Researcher: The target is a myoglobin-like protein from the lancelet Branchiostoma. Its site is a largely hydrophobic pocket among helices and loops, with charged residues around the rim. The binder is a 64-residue minibinder.

Target sequence: MSLSAADKKAVSDSWAKMSKPSFQDAGERVFLKLLKKDSTKAMFKKFKDIPRERLAGNAALREHGGKVVQALDDFIKGLDGSGHETVRNVGRIHKAAGMTNDNINLMKPILLELLDEVGCGDAKAAWDKLWNLFMTVHGDGC

Starting binder: SKEERIEELLEAAAIYFLFPGLYFVASHKGASRRERREAEAELIEEMREEYREFQERLREIRAA

Backbone model:
Amino acid sequence: MSLSAADKKAVSDSWAKMSKPSFQDAGERVFLKLLKKDSTKAMFKKFKDIPRERLAGNAALREHGGKVVQALDDFIKGLDGSGHETVRNVGRIHKAAGMTNDNINLMKPILLELLDEVGCGDAKAAWDKLWNLFMTVHGDGC
Amino acid sequence: SKEERIEELLEAAAIYFLFPGLYFVASHKGASRRERREAEAELIEEMREEYREFQERLREIRAA
Repeated sequence: MSLSAADKKAVSDSWAKMSKPSFQDAGERVFLKLLKKDSTKAMFKKFKDIPRERLAGNAALREHGGKVVQALDDFIKGLDGSGHETVRNVGRIHKAAGMTNDNINLMKPILLELLDEVGCGDAKAAWDKLWNLFMTVHGDGC
Repeated sequence: SKEERIEELLEAAAIYFLFPGLYFVASHKGASRRERREAEAELIEEMREEYREFQERLREIRAA
């Protein structure tokens, strides 16, 4: 199971749109969307008590989101091997914490919805394949 | 509904556990192996506690 050259181009082009103008800006944008749901906000102890209108521009939120985007960028740019170790390490950490691959795979529909919101819905098939690779590599670390 | 609350909690947990994992590996990319191992052990213990709390919350919703 691998991404074709066309799949890699679709991911790369859409990722460029999603990750601009900076990783912190992109990460903040994703966090602000996800934290709109009270159930999600309540899980993040660092952010749960910050009023929603004060989350934009929050330094810890931007730094956290930027690192998340950086990790995904490493995976996408290192699909031939170097990015796999990053994801395998995440899987190992999750297994040690008692989590399952299925717990993490619940992110798939959320990711595909984000593609629609940024106008990248035509890349969904390629991202589905990318996410399946992510979960395979994540599961290897389990 | 109960089913909607369960689905929301499951999605929230997936986000909450994936993001700190990704954050950790990006933040420790240049760290020594010792520093990474020590910080990793701390993260794992925090995640274990959070995962137990999540599972208890899930049980409470299901029992209601």

Modeller: All structures and outcomes here are model predictions, untested by experiment. The binder's first helix occupies the pocket, and its second runs along the edge. Each variant is compared with the reference, the best design so far.

Researcher: Y16D+K29F: good idea or bad idea for binding?

Modeller: Bad idea; predicted binding drops sharply. In the reference, binder Tyr16 rests against target Met43 and Phe44, and binder Lys29 forms a salt bridge with target Asp74. The variant has no reliable pose. A charge beside hydrophobic residues or the missing salt bridge could be responsible.

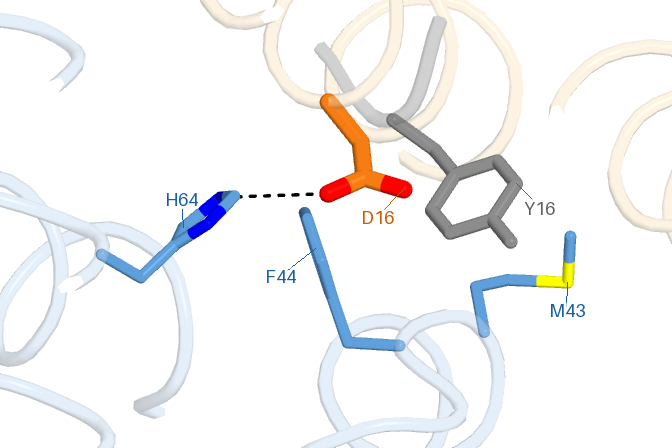
Y16D, with the old side chain gray, the new one orange, and target Met43, Phe44 and His64 blue. The close-ups each come from a single predicted structure, whose polar contacts are dashed; a bond that most other predictions lack is treated as absent in the text.

Researcher: With F17V, is binding tightened or loosened?

Modeller: Loosened greatly, by the prediction. Like Phe17, binder Val17 makes a backbone hydrogen bond to target His94 and touches Met99, and it adds packing against His94 and Ile104. Small shifts occur elsewhere, but the contacts don't explain so large a loss.

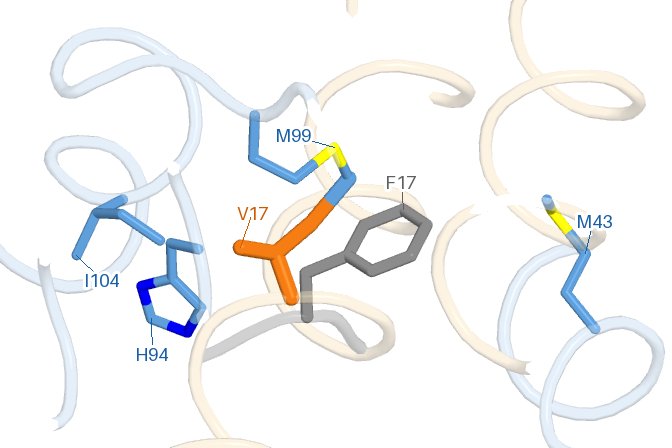
F17V beside target His94, Met99 and Ile104.

Researcher: Claim: the L18V variant binds better than the reference. Agree or disagree?

Modeller: Disagree; it is predicted to bind worse. Binder Leu18 reaches target Met107 and Phe134, whereas valine keeps only Met107. It is probably too short to fill this part of the pocket.

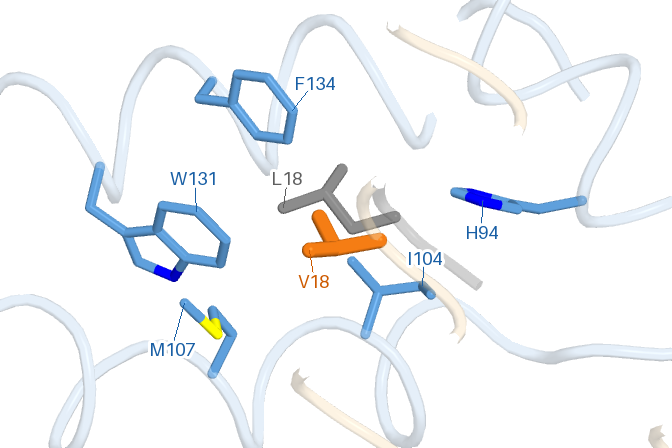
L18V with target Met107, Trp131 and Phe134.

Researcher: Is I15V a good idea or a bad one?

Modeller: Neither, really. Predicted binding holds steady. Binder Val15 loses target Ile110 but keeps Leu34, Thr40, Phe44 and Met107, so a smaller hydrophobic side chain seems sufficient. The reference keeps Ile15.

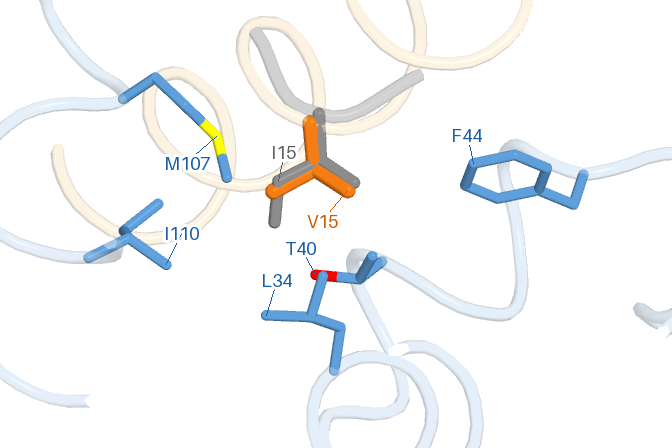
I15V among target Leu34, Thr40, Phe44, Met107 and Ile110.

Researcher: Does A14E+F19L tighten or loosen binding?

Modeller: It loosens it considerably in the model. Binder Leu19 keeps target Phe31, Phe44 and Val68 but misses Val30 and Leu34, which the ring reaches. Binder Glu14 adds target Asn103 and Ile104 while bringing a charge against Leu106. Either poorer filling or that charge could be costly.

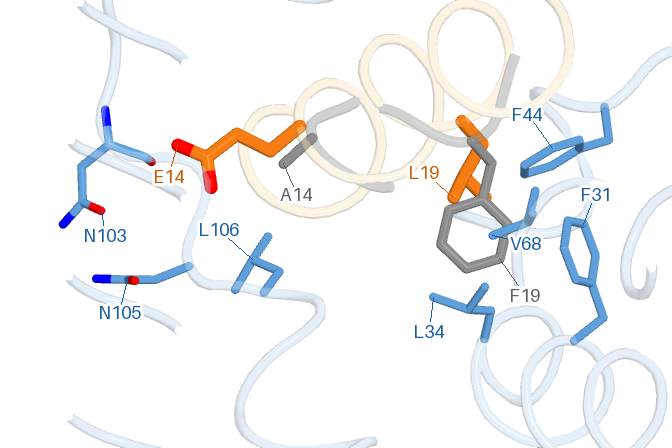
A14E+F19L with target Phe31, Leu34, Phe44, Val68, Asn103 and Leu106.

Researcher: Claim: F17W+M47E improves on the reference. Agree or disagree?

Modeller: Disagree; computed binding is weaker. Binder Trp17 makes the same contacts as phenylalanine. On the second helix, Met47 lies against target Ile93, His94 and Ala97, while glutamate touches only Met99. That suggests a packing cost, though the bulkier tryptophan may contribute.

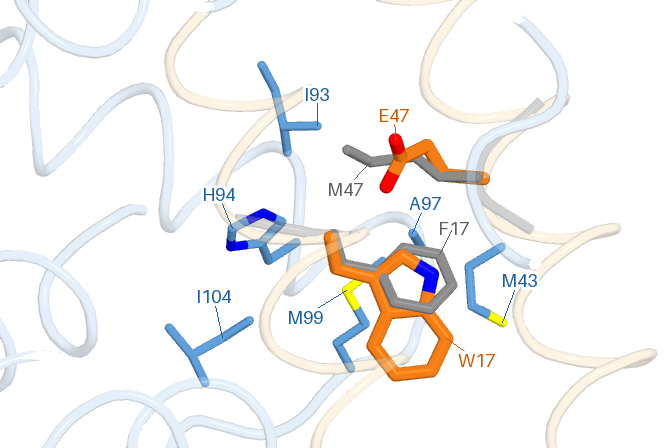
F17W+M47E near target Ile93, His94, Ala97 and Met99.

Researcher: A14R+I15H: good idea or bad?

Modeller: Bad idea; predicted affinity falls. Binder Arg14 keeps target Leu106 and adds Ile110, but binder His15 loses target Phe44 and Met107. A polar ring plausibly suits this greasy patch less than isoleucine or valine does, although the arginine's effect can't be separated.

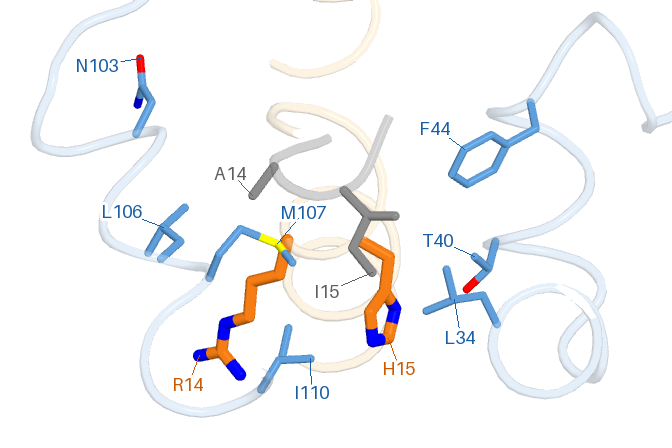
A14R+I15H with target Phe44, Leu106, Met107 and Ile110.

Researcher: With E11R+E40K, is binding tightened or loosened?

Modeller: Seemingly neither, in the predictions. Binder position 11 trades a salt bridge with target Lys37 for one with Glu113. Binder position 40 loses its bridge to target Arg92 but stays against Ile93. These rim charges appear adaptable, and the reference is unchanged.

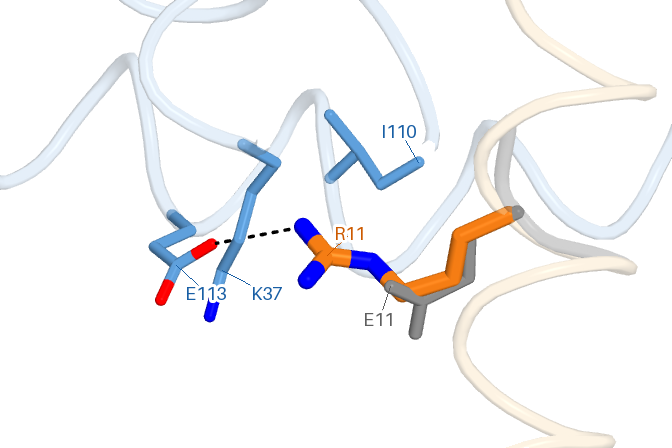
E11R with target Lys37, Ile110 and Glu113.

Researcher: Claim: E40D+E50Q makes a better binder. Agree or disagree?

Modeller: Disagree; it is expected to bind far worse. Binder Asp40 only grazes target Arg92 and Ile93, and binder Gln50 hardly reaches target Lys45, so both salt bridges go. The previous variant tolerates losing the Arg92 bridge, which makes the Ile93 packing or the Lys45 bridge the likelier cause.

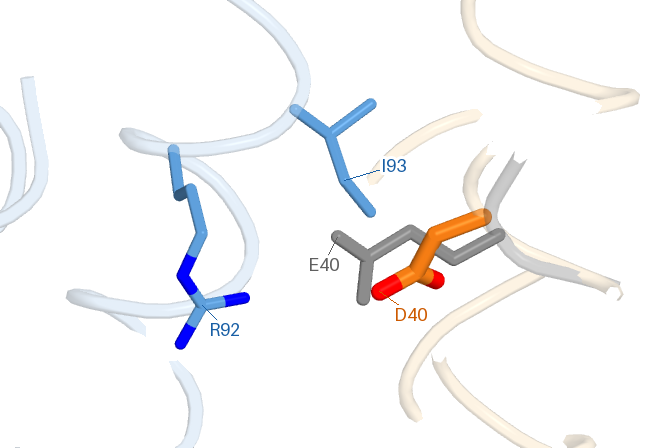
E40D beside target Arg92 and Ile93.

Researcher: V25Q: good idea or bad idea?

Modeller: Good idea; predicted affinity rises. Binder Val25 sits against target Thr86, Asn89 and Val90. Glutamine still touches Thr86 and Val90 and hydrogen-bonds to Asn89, so its amide probably suits this partly polar surface better. This variant becomes the reference.

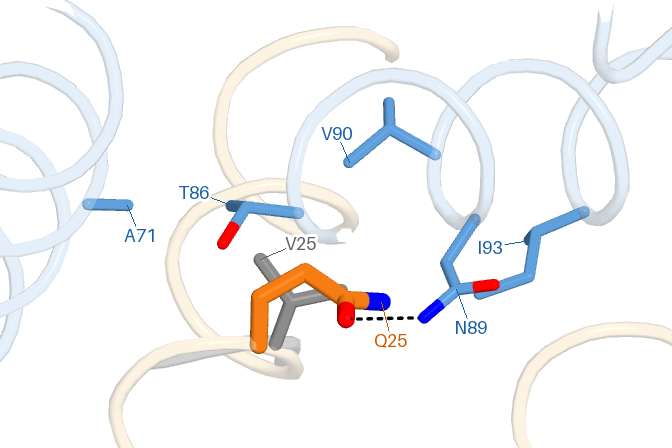
V25Q with target Thr86, Asn89 and Val90.

Researcher: Does I44M tighten binding or loosen it?

Modeller: It loosens it, by the look of the prediction. Binder Met44 keeps target Ile93 and Ala96 and adds Arg92, while binder Met47 loses target Ala97. The contacts give no clear explanation, though holding a more flexible side chain in place may carry a cost.

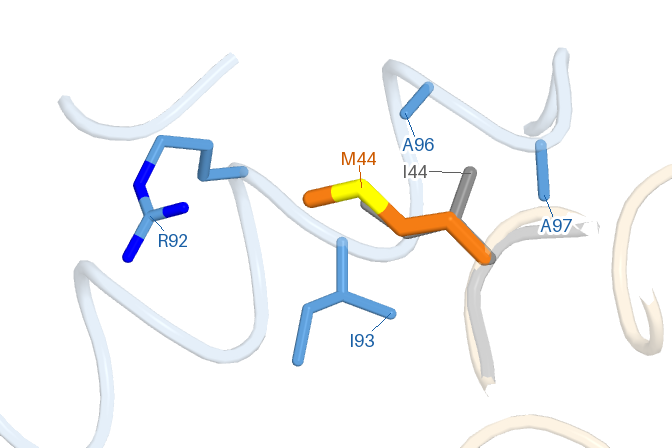
I44M near target Arg92, Ile93, Ala96 and Ala97.

Researcher: Claim: E40Q+Y51F beats the reference. Agree or disagree?

Modeller: Agree, it is predicted to bind better. Binder Gln40 exchanges the salt bridge with target Arg92 for a hydrogen bond to Asn89, still touching Ile93. Binder Phe51 stays on the target's Gly98 and Met99 loop and, lacking the hydroxyl, packs against Asn103 instead of hydrogen-bonding to it. Neither replacement can be credited alone, and both carry forward.

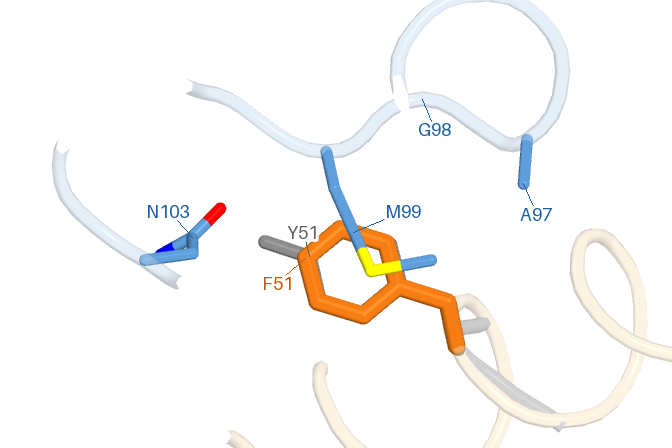
Y51F with target Gly98, Met99 and Asn103.

Researcher: Is L18M+Y23S a good or bad idea?

Modeller: Neither; modelled binding is about level. Binder Met18 keeps target Phe134 and swaps Met107 for Ile104 and Trp131. Binder Ser23 gives up tyrosine's packing and its hydrogen bond to target Glu63, but bonds to His64. Gains and losses may cancel, and neither replacement is kept.

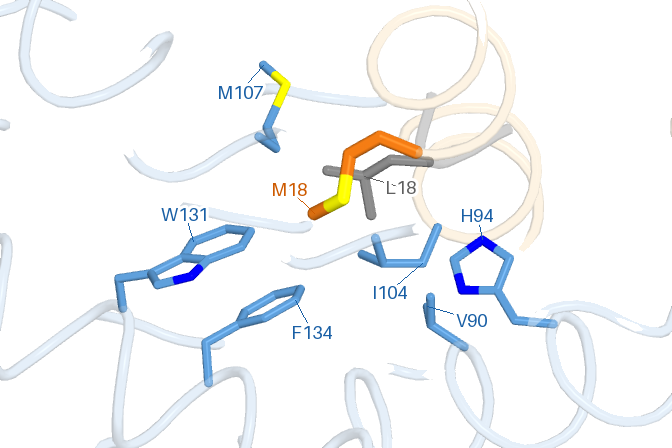
L18M among target Ile104, Met107, Trp131 and Phe134.

Researcher: With F19D+F51V, is binding tightened or loosened?

Modeller: Loosened severely, the model suggests. Binder Asp19 hydrogen-bonds to target His64 but loses Leu34 and Val68, and burying a carboxylate among hydrophobic residues is probably expensive. Binder Val51 trades target Asn103 for Ala97 and may add to the loss.

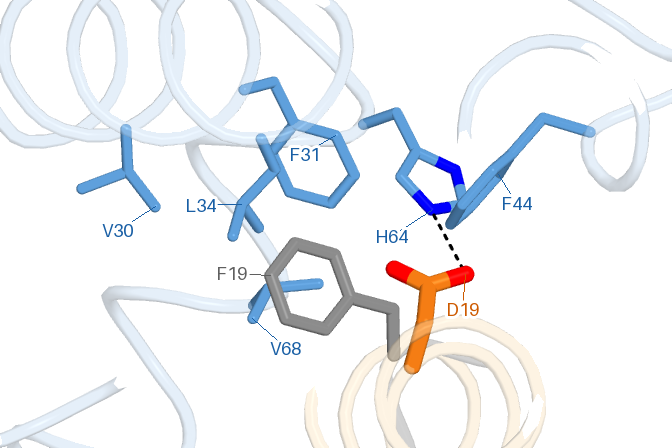
F19D with target Phe31, Leu34, Phe44, His64 and Val68.

Researcher: Claim: the L10Q+G21A variant is the better binder. Agree or disagree?

Modeller: Agree; predicted binding improves. Binder position 10 only brushes target Leu106 either way. Binder Gly21 scarcely meets target Val90, whereas alanine's methyl fits against Val90 and His94. Filling that gap and steadying the helix is a plausible explanation, though G21A isn't tested alone. Both replacements join the reference.

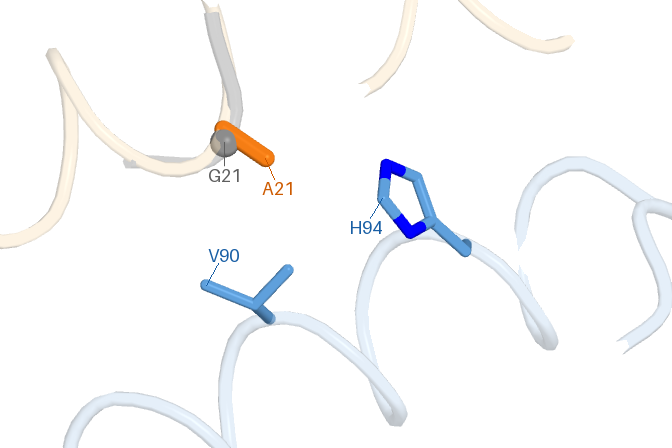
G21A beside target Val90 and His94.

Researcher: A21W: good idea or bad idea?

Modeller: Bad idea; computed binding falls steeply. Binder Ala21 tucks against target Val90 and His94, but with tryptophan the binder can't be placed with confidence. The large ring probably has no room there.

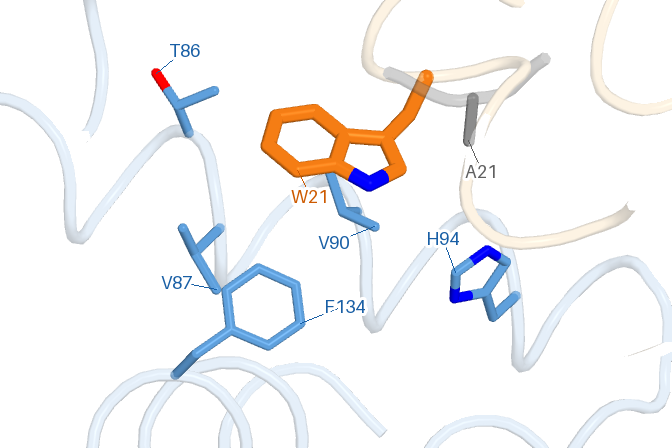
A21W with target Thr86, Val90, His94 and Phe134.

Researcher: Does A21L+R36A tighten or loosen binding?

Modeller: It is predicted to loosen it greatly. Binder Leu21 loses alanine's contacts, and the pose shifts, taking binder Ala12 and Ile15 off target Thr40. Binder position 36 has no lasting target contact before or after. Crowding at position 21 is the likelier cause, consistent with the tryptophan result.

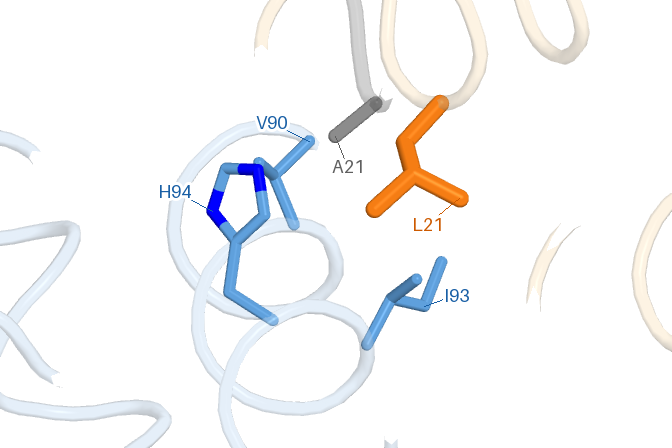
A21L near target Val90, Ile93 and His94.

Researcher: Claim: Y16V+L22V binds better than the reference. Agree or disagree?

Modeller: Disagree; it binds worse in the model. Binder Val16 still touches target Met43 and Phe44. Binder Leu22 spans target Val68, Ala71, Leu72 and Phe134, but valine reaches only Val68. Lost pocket packing may be responsible, and valine also favors helices less at both positions.

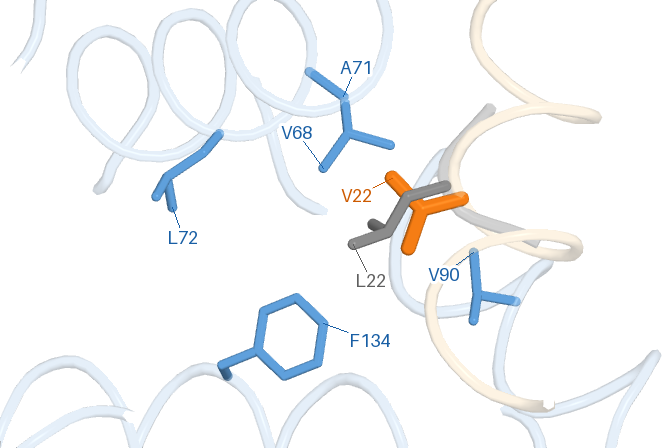
L22V with target Val68, Ala71, Leu72 and Phe134.

Researcher: L43F+F51M: good idea or bad for binding?

Modeller: Bad idea; expected affinity drops. Binder Phe43 touches target Ile93 just as leucine does, with no new partner for its extra bulk. Binder Met51 keeps target Gly98 and Met99 but loses Asn103. A ring may cover this loop better, though either replacement could be at fault.

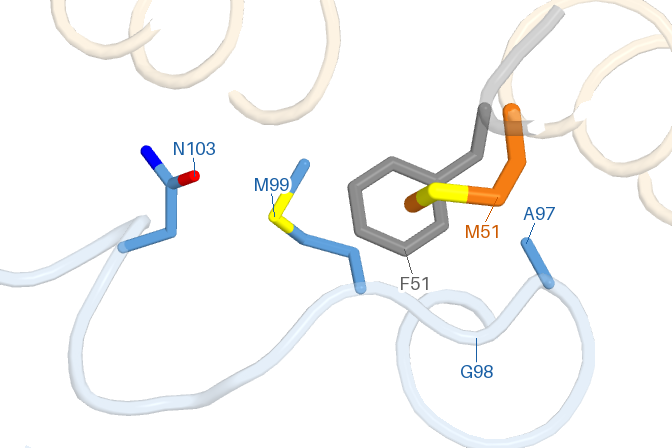
F51M beside target Gly98, Met99 and Asn103.

Researcher: Which design is best overall?

Modeller: The one carrying L10Q+G21A+V25Q+E40Q+Y51F. It is predicted to bind far better than the start, with a confidently modelled interface.

Final binder: SKEERIEELQEAAAIYFLFPALYFQASHKGASRRERREAQAELIEEMREEFREFQERLREIRAA

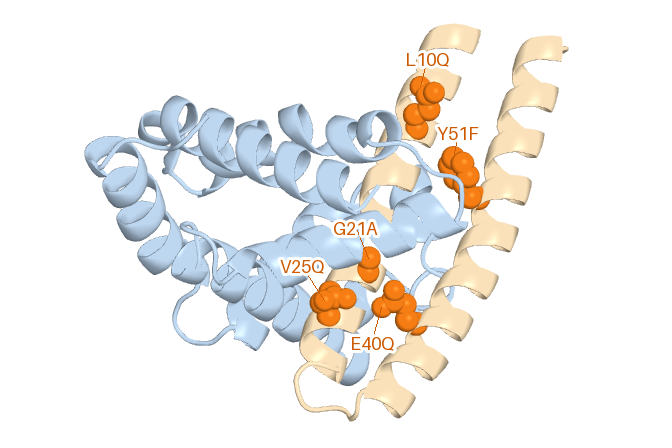
The final complex, with the target pale blue, the binder pale orange, and side chains that differ from the start as orange spheres.

Researcher: What does this target want from a binder?

Modeller: The predictions favor a first helix that fills the pocket with hydrophobic side chains: phenylalanine at binder positions 17 and 19, leucine's reach at 18 and 22, and isoleucine or valine at 15. Position 21 does best with alanine, small enough to fit against target Val90 and His94.

At the rim, they favor glutamines at binder positions 25 and 40, both hydrogen-bonding to target Asn89, with binder Ile44 against target Ile93 and binder Phe51 over the target's Gly98 and Met99 loop. The best design also keeps salt bridges from binder Lys29 and Glu50 to target Asp74 and Lys45, respectively.

They disfavor bulk at binder position 21, shorter side chains at 18, 22 and 40, and charged or polar groups on the hydrophobic face at 15, 16 and 19. Many of these preferences come from paired replacements, so they are less certain than those isolated by a single one.